Student: The target is a Sigma-70 family RNA polymerase sigma factor from Staphylococcus.

Target sequence: MRYDKATVKEFILNYHKTINSSDAYNEDIDIDDFFNVNDQAETHDIDNNIEESIFYNELEAVVERVATEKEHNLFLLLCNGVSFEKAGSIFGVKEARAKQMLNKLLDKLELV

Starting binder sequence: DSFAEELIAEMASGKASPEPLDYLKILLAVFGKRYRRLAAQFRRRERRGEASRRDPERLRRLKRILERLMEIYRRIKRELRRQ

Here is the predicted structure of the unmutated complex.
């Protein structure tokens, strides 16, 4: 199972575009009622693109196994449309370092 | 949960600004979506008889992170209202 760096990078940076606008980096969820959603019978694993959703789930599982916690969280942020600049701010680092972190993650994924 | 603890420490450093709330809202939305995706995957695997022992552990860990982020969000929100 091989993950080409260029292919995976493009997927990570563009996956948010394939999700419904309601699912990409989205603040419509009422944060104060967040855990009530956990108990509902209907969970919205709402993916309109089944092939990309399958690849995403496989990739995310690998990332969780091989990446540092910061790299894994960066992956999640980028896949949800958070910019490198904003992701960097969340981690307390500059945009350039956030890009370097992604590159290190991509190196790890290529070796899988 | 070292990521959550590091983030908590940075945001709890006594800053009374709206910037940490924006970051917390982003993190809650992203991790909340991940929690829902994992929960749905786990239920589907259970129905197929393919459940993993790691599934409940992953969900518990993510739930703890979300609970801590929500607590900080509510605390900072209260502090900003008092100013």
């Amino acid at each position: 199972m091989r993950y080409d760096k260029a292919t995976v990078k493009e997927f990570i940076l563009n996956y948010h575009k394939t999700i419904n606008s309601s699912d990409a980096y989205n603040e419509d969820i009422d944060i104060d009622d967040f855990f009530n959603v956990n108990d509902q019978a209907e969970t919205h694993d709402i993916d309109n693109n089944i092939e990309e959703s399958i690849f995403y789930n496989e990739l995310e599982a690998v990332v969780e196994r091989v990446a540092t916690e910061k790299e894994h969280n960066l992956f999640l942020l980028l896949c949800n449309g958070v910019s490198f600049e904003k992701a960097g701010s969340i981690f307390g680092v500059k945009e350039a370092r956030a890009k370097q972190m992604l590159n290190k993650l991509l190196d790890k994924l290529e070796l899988v | 949960d070292s990521f959550a603890e590091e983030l908590i420490a940075e945001m709890a450093s006594g800053k009374a600004s709206p910037e940490p709330l924006d970051y917390l809202k982003i993190l809650l939305a992203v991790f909340g979506k991940r929690y829902r995706r994992l929960a749905a995957q786990f239920r589907r695997r259970e129905r197929r008889g393919e459940a993993s022992r790691r599934d409940p552990e992953r969900l518990r860990r993510l739930k703890r992170i979300l609970e801590r982020l929500m607590e900080i969000y509510r605390r900072i929100k209260r502090e900003l209202r008092r100013q």

Tutor: Every structure and binding effect discussed here is a computed prediction rather than a measurement.

Student: The first trial changes the binder's leucine 27 to methionine. That leucine, in helix 2, rests against target Ile90. Would this make a poorer binder?

Tutor: Yes, a far poorer one is predicted, with no reliable placement on the target. A branched leucine may fit here better than a flexible methionine, though the contacts hardly explain so large a drop. The starting design remains the current lead.

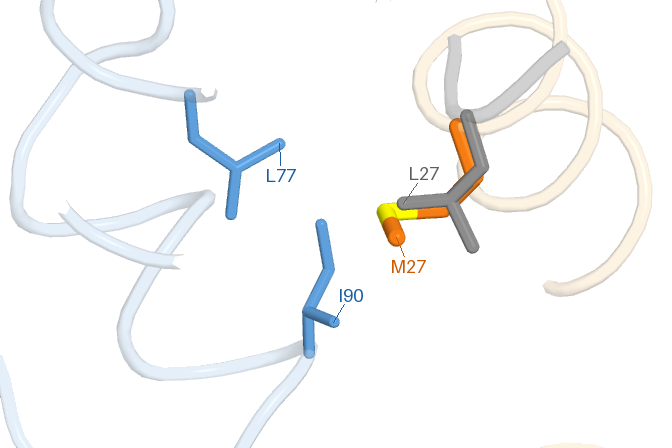
Leucine 27 to methionine near target Leu77 and Ile90, with the old side chain gray, the new one orange and target residues blue. The close-ups each come from a single predicted structure, whose polar contacts are dashed; the text goes by what most predictions agree on, which may be fewer bonds.

Student: Next come leucine 28 to valine and arginine 37 to tyrosine, in helix 2. Leu28 touches target Ile31. Arg37 hydrogen-bonds to target Tyr15 and Asn57, pairs with Asp47 and lies against Tyr56. Does the binder stick better?

Tutor: No, predicted binding is much worse, and the pose becomes uncertain. Valine has less reach, and tyrosine lacks arginine's charge, so either substitution could be responsible.

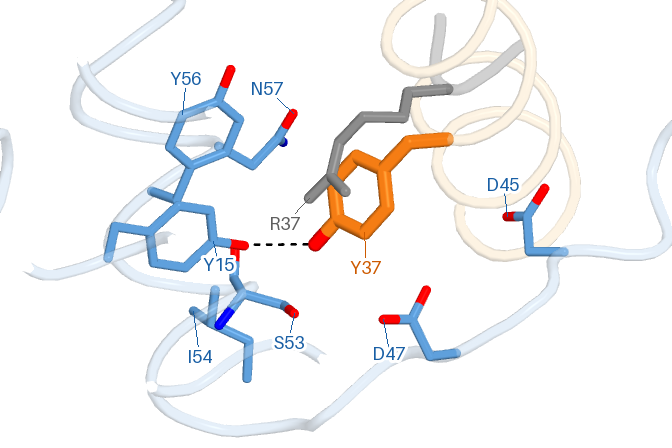
Arginine 37 to tyrosine, with target Tyr15, Asp47, Tyr56 and Asn57.

Student: What is the outcome of arginine 44 to leucine? This helix 2 arginine has no lasting contact with the target.

Tutor: No meaningful shift is predicted. Leucine makes no lasting contact either, which probably explains the tolerance, although binder Arg36 leaves target Val37. The current lead stays.

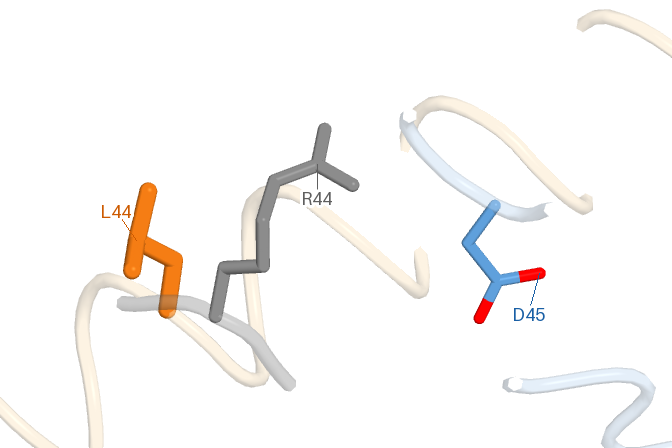
Arginine 44 to leucine, near target Asp45.

Student: In helix 1, Ser2 and the backbone of Phe3 hydrogen-bond to target Glu69, and Phe3 lies against target Asn73 and Phe91. How would serine 2 to aspartate with phenylalanine 3 to methionine change engagement?

Tutor: They greatly weaken it in the prediction, leaving no trustworthy pose. Aspartate may repel Glu69, and methionine gives up the aromatic ring, but this trial cannot separate those effects.

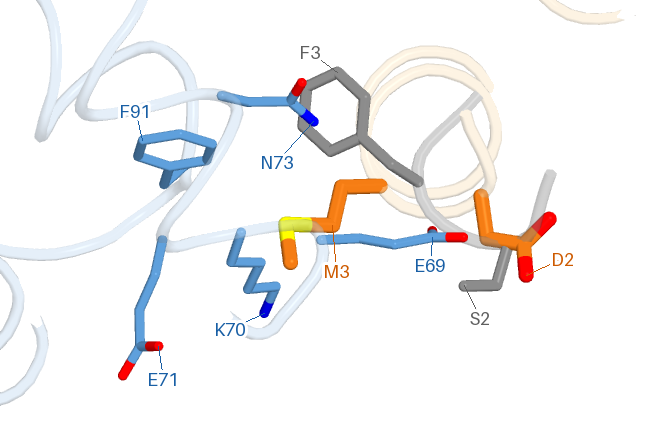
Serine 2 to aspartate and phenylalanine 3 to methionine, overlaid on the earlier pose, with target Glu69, Asn73 and Phe91.

Student: Take arginine 34 to glycine with arginine 74 to alanine. Arg34, in helix 2, forms salt bridges with target Glu60 and Glu64 and touches Leu76. Arg74, in helix 3, only grazes target Asp32. Which binds more tightly, this variant or the current lead?

Tutor: The current lead, by a wide predicted margin; the variant finds no convincing placement. I suspect position 34, since glycine removes the salt bridges and tends to destabilize helices, but that substitution is not isolated.

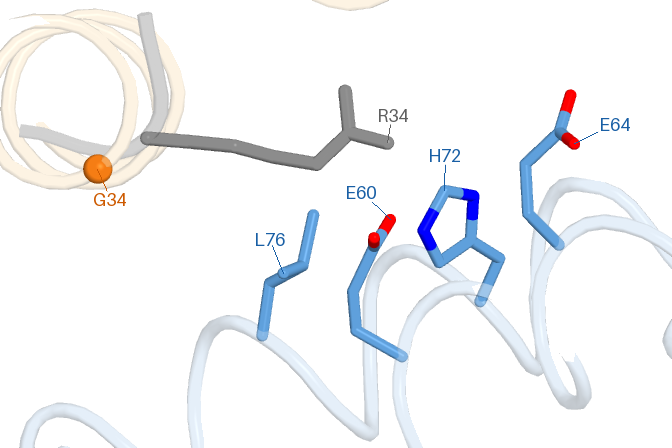
Arginine 34 to glycine, with target Glu60, Glu64 and Leu76.

Student: Leu66, in helix 3, sits against target Phe34 and Phe35. Suppose we change leucine 66 to aspartate. Is the binder poorer?

Tutor: Yes, it is predicted to be much poorer, without a dependable pose. Burying a carboxylate against aromatic rings costs it its surrounding water, so this patch probably needs a hydrophobic partner.

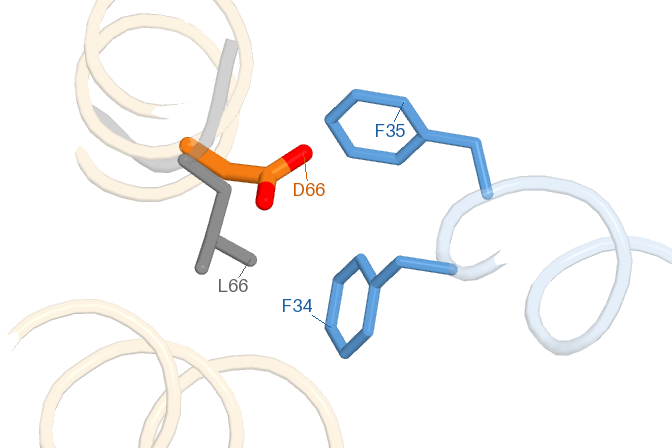
Leucine 66 to aspartate, overlaid on the earlier pose, with target Phe34 and Phe35.

Student: Does alanine 29 to aspartate help the binder stick? The alanine is in helix 2 and makes no consistent target contact.

Tutor: Yes, it improves predicted binding, and this variant becomes the current lead. Asp29 touches target Ala24 and hydrogen-bonds to the backbone of Tyr25, plausibly securing that target loop. Binder Leu7, Leu28 and Tyr35 also gain contact with target Ile90, Tyr25 and Phe35, respectively, while binder Tyr73 leaves target Ile31.

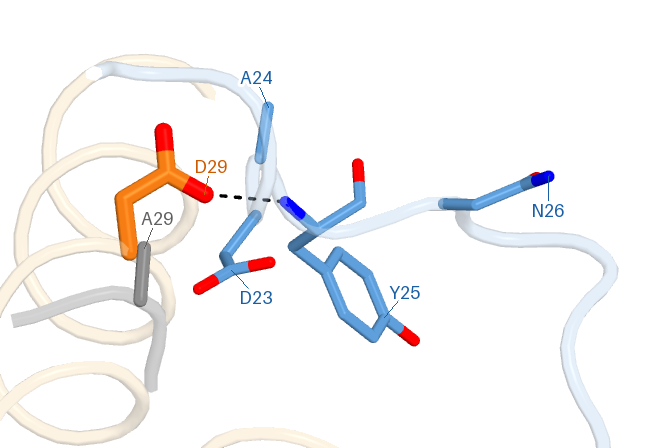
Alanine 29 to aspartate, with target Asp23, Ala24, Tyr25 and Asn26.

Student: In the current lead, Lys33 of helix 2 hydrogen-bonds to the backbone of target Asn20. What comes of lysine 33 to arginine?

Tutor: No real shift is computed, so the lysine stays. Arginine touches target Ile19 and hydrogen-bonds to Asn80, while binder Leu7 and Leu27 lose target Ile90. Either long, positive side chain seems able to find a polar partner here.

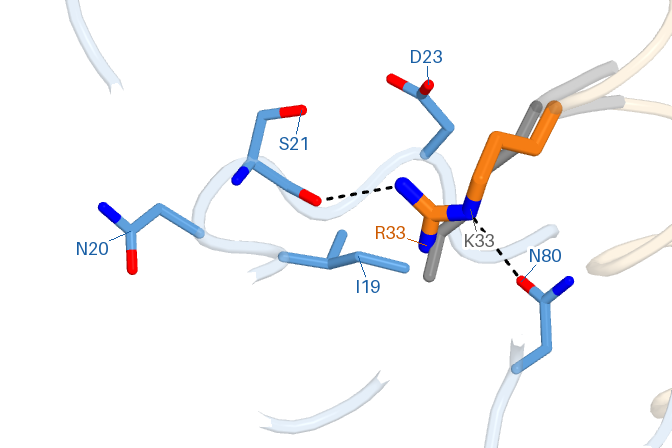
Lysine 33 to arginine, with target Ile19, Asn20 and Asn80.

Student: How would tyrosine 35 to phenylalanine, alanine 40 to arginine and glutamate 67 to arginine affect engagement? Tyr35 in helix 2 and Glu67 in helix 3 touch target Phe35, and Ala40 in helix 2 touches target Glu42.

Tutor: They leave modelled engagement about unchanged and are not kept. Binder Phe35 meets target Phe34 and Phe35, Arg40 pairs with target Asp23, and Arg67 with target Asp32. Losses elsewhere, including binder Asp29's contact with target Ala24, may offset the new salt bridges.

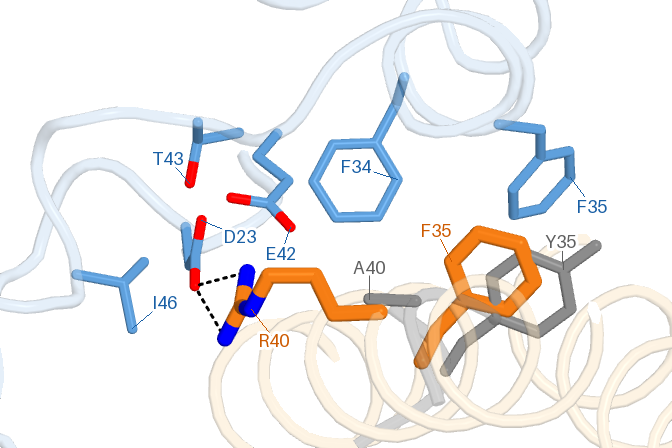
Tyrosine 35 to phenylalanine and alanine 40 to arginine, with target Asp23, Phe34, Phe35 and Glu42.

Student: Consider aspartate 1 to lysine with arginine 34 to lysine. Asp1, at the binder's tip, makes a backbone hydrogen bond to target Glu69, and Arg34 bridges target Glu60 and Glu64. Does this variant or the current lead bind more tightly?

Tutor: The current lead is predicted to bind far more tightly. Lys1 has no stable contact. Lys34 keeps Glu60 and hydrogen-bonds to target His72 but misses Glu64, and binder Asp29 releases the target loop. Arginine's broad charged tip may span the glutamates better, though position 1 could also contribute.

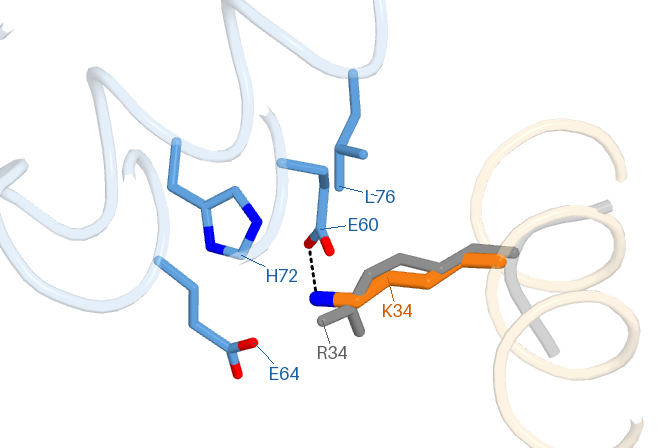
Arginine 34 to lysine, with target Glu60, Glu64, His72 and Leu76.

Student: Suppose lysine 33 to arginine and tyrosine 35 to phenylalanine come together, at the residues contacting target Asn20 and Phe35, respectively. Is the binder poorer?

Tutor: No, it is expected to be about as good, and the current lead stands. Arg33 keeps the Asn20 bond and adds target Ile19 and Asn80. The new phenylalanine still meets target Phe35, suggesting that the tyrosine's hydroxyl is dispensable.

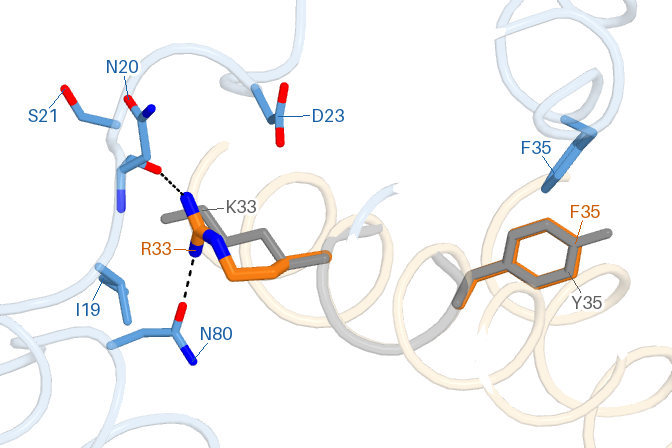
Lysine 33 to arginine and tyrosine 35 to phenylalanine, with target Ile19, Asn20, Phe35 and Asn80.

Student: Asp22, in helix 2, forms a salt bridge with target Lys86, and Lys63, in helix 3, lies along target Phe35. Do aspartate 22 to glutamate and lysine 63 to arginine make the binder stick better?

Tutor: No, predicted binding stays roughly where it is, and neither is adopted. Both replacements keep the same charge and partner, which probably accounts for it.

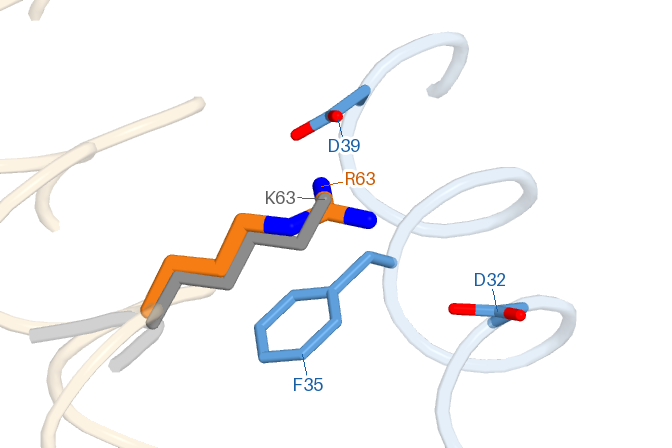
Lysine 63 to arginine, with target Asp32, Phe35 and Asp39.

Student: What is the outcome of leucine 28 to asparagine? Leu28 currently rests on target Tyr25.

Tutor: A reduction in predicted binding. The pose shifts, with Asn28 touching target Phe34 and Phe35 and hydrogen-bonding to the Phe34 backbone. Binder Asp29 loses target Ala24 and Tyr25, so the new bond seems a poor trade for the hold on that loop.

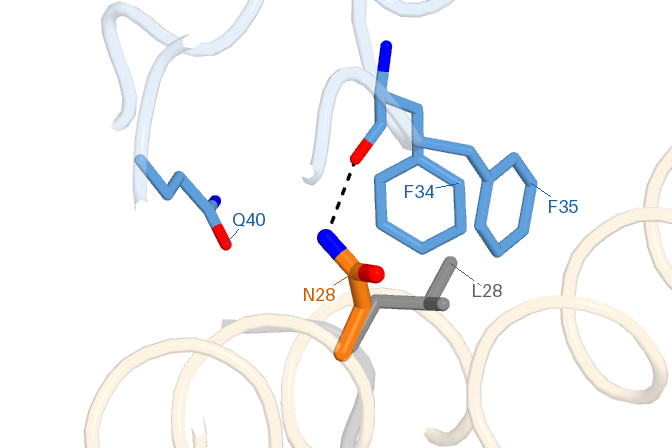
Leucine 28 to asparagine, with the old binder overlaid on the new pose, beside target Phe34, Phe35 and Gln40.

Student: How would lysine 63 to glutamate, at the residue lying along target Phe35, change engagement?

Tutor: It weakens modelled engagement. Glu63 still touches Phe35, but binder Leu28 and Asp29 lose contacts with target Tyr25 and Ala24, respectively. Since arginine is tolerated here, a negative charge may be unwelcome near this acidic stretch of the target, though no direct repulsion shows up.

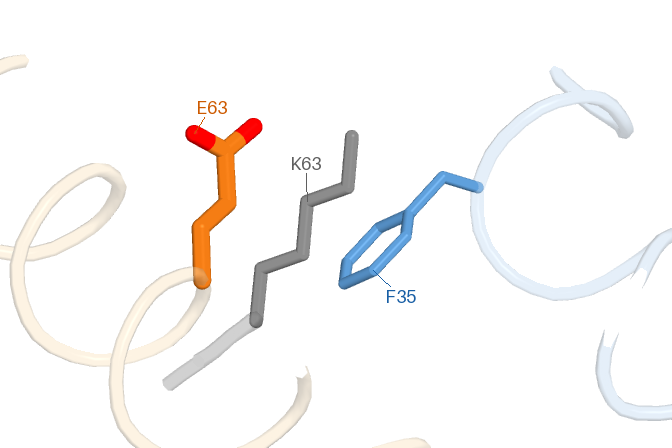
Lysine 63 to glutamate, beside target Phe35.

Student: Now arginine 37 to lysine with arginine 43 to glutamate, in helix 2. Arg37 contacts target Tyr15, Tyr56 and Asn57, and Arg43 pairs with target Asp39. Which is tighter, this variant or the current lead?

Tutor: The current lead, by a large computed margin, and the variant's placement is unreliable. Lysine offers fewer hydrogen-bond donors than arginine, and glutamate would put like charges together at Asp39. Either could do the damage.

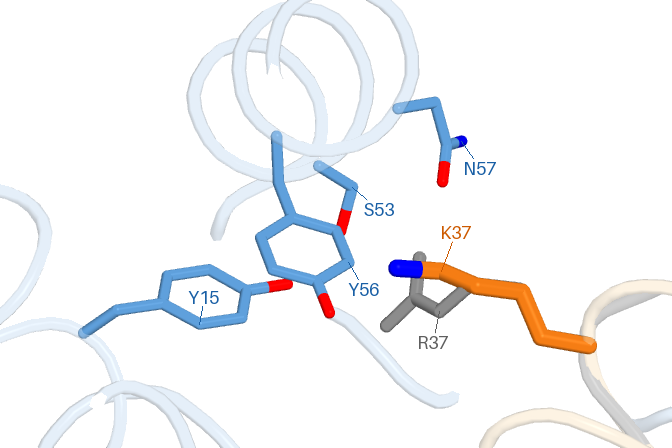
Arginine 37 to lysine, overlaid on the earlier pose, with target Tyr15, Tyr56 and Asn57.

Student: Suppose we combine glycine 14 to alanine with alanine 40 to arginine. Gly14, in a loop, has no regular target contact, and Ala40 touches target Glu42. Would the binder be poorer?

Tutor: No, it is predicted to be better, and this becomes the current lead. Ala14 makes no regular contact, and Arg40 only brushes target Val37, Asn38, Ala41 and Glu42, so the contacts explain little. Alanine might stiffen the loop, or arginine might complement the acidic surface. Arg40 brought no net gain in its earlier combination, and neither substitution can take sole credit.

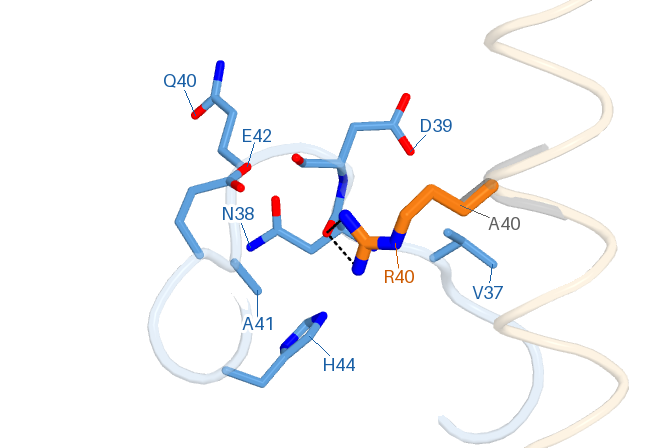
Alanine 40 to arginine, with target Val37, Asn38, Ala41 and Glu42.

Student: Do glutamate 10 to arginine, tyrosine 23 to serine and lysine 25 to glutamine make it stick better? Glu10, in helix 1, has no persistent contact. In helix 2, Tyr23 lies against target Lys86, Ser89 and Ile90, while Lys25 skims target Tyr25.

Tutor: Yes, predicted binding improves, and all three enter the current lead. Arg10 rests on target Phe91 and hydrogen-bonds to its backbone. Ser23 hydrogen-bonds to Lys86 and still touches Ile90. Gln25 lies against Tyr25 and bonds to its backbone, as binder Asp29 does again. These hydrogen bonds plausibly help, but their individual shares are unknown.

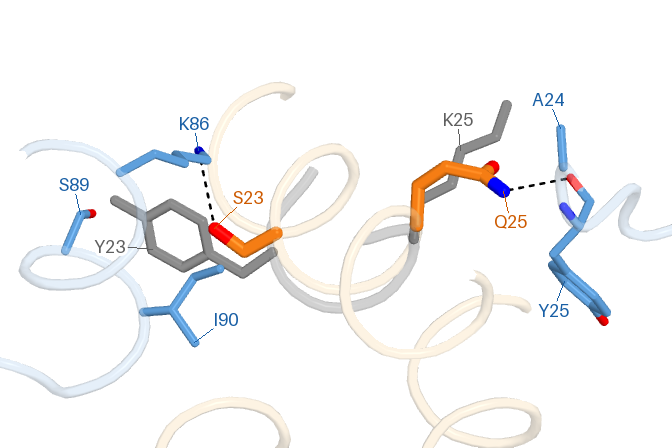
Tyrosine 23 to serine and lysine 25 to glutamine, with target Tyr25, Lys86 and Ile90.

Student: What results from aspartate 29 to glutamate, lysine 63 to arginine and methionine 70 to isoleucine? Asp29 holds target Ala24 and Tyr25, and Lys63 touches target Phe35. Met70, in helix 3, nestles among target Tyr25, Ile31, Phe34 and Phe35.

Tutor: No meaningful change is predicted, so the current lead holds. Glu29 loses the backbone bond and Ile70 retains only Tyr25 and Phe34, while Arg63 adds a salt bridge to target Asp32. The gain and losses may cancel.

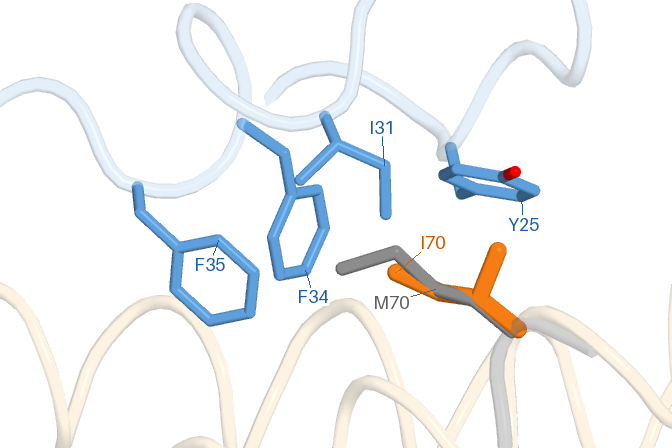
Methionine 70 to isoleucine, with target Tyr25, Ile31, Phe34 and Phe35.

Student: How would methionine 11 to leucine change engagement? Met11, in helix 1, just grazes target Ile90.

Tutor: It leaves predicted engagement essentially unchanged and is not kept. Leu11 has no steady partner, and binder Arg10 stops resting on target Phe91. Position 11 is probably too peripheral for this swap to matter.

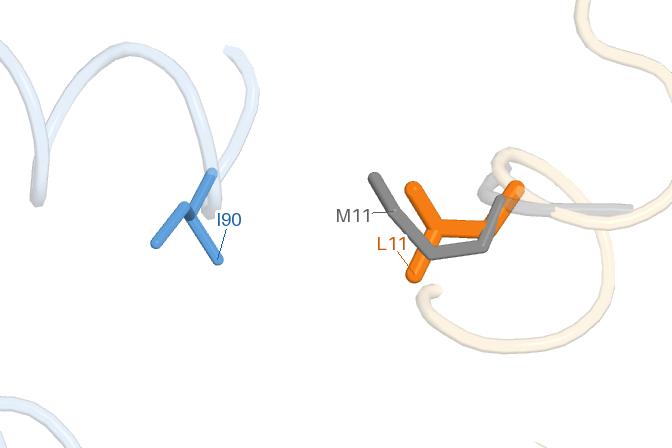
Methionine 11 to leucine, near target Ile90.

Student: Which design is best overall?

Tutor: The current lead, which is predicted to bind far better than the start, with a confidently modelled interface. It carries glutamate 10 to arginine, glycine 14 to alanine, tyrosine 23 to serine, lysine 25 to glutamine, alanine 29 to aspartate and alanine 40 to arginine.

Final sequence: DSFAEELIARMASAKASPEPLDSLQILLDVFGKRYRRLARQFRRRERRGEASRRDPERLRRLKRILERLMEIYRRIKRELRRQ

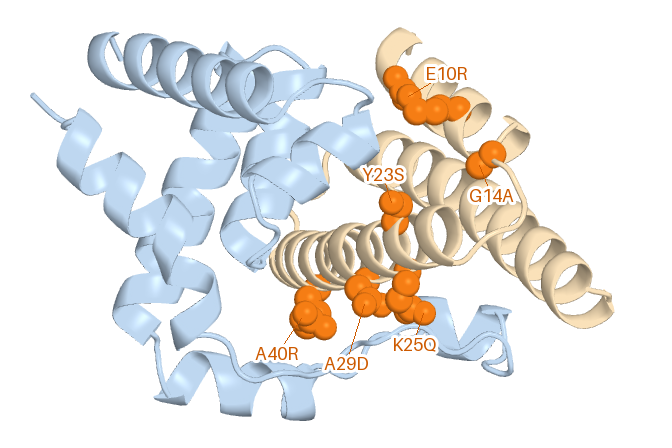
The whole final complex, with the target pale blue, the binder pale orange and side chains that differ from the start as orange spheres.

Student: What does this target want from a binder?

Tutor: The predictions favor hydrophobic side chains on its nonpolar patches: binder Leu66 and Met70 against target Phe34 and Phe35, Leu27 against target Ile90, Leu28 against target Tyr25, and probably Phe3 against target Phe91. They also favor polar partners for exposed backbone, especially Asp29 at target Tyr25, with Gln25 and Arg10 supported only as part of a group.

Its acidic and polar surfaces appear to suit arginine: binder Arg34 at target Glu60 and Glu64, Arg37 at target Tyr56 and Asn57, and Arg40 and Arg43 near target Glu42 and Asp39. That evidence comes from combined substitutions. Binder positions 11, 22, 33 and 35 tolerate conservative swaps.

The predictions argue against aspartate at binder position 66, glutamate at 63, asparagine at 28 and methionine at 27, and for caution in replacing Arg34 or Arg37, even with lysine.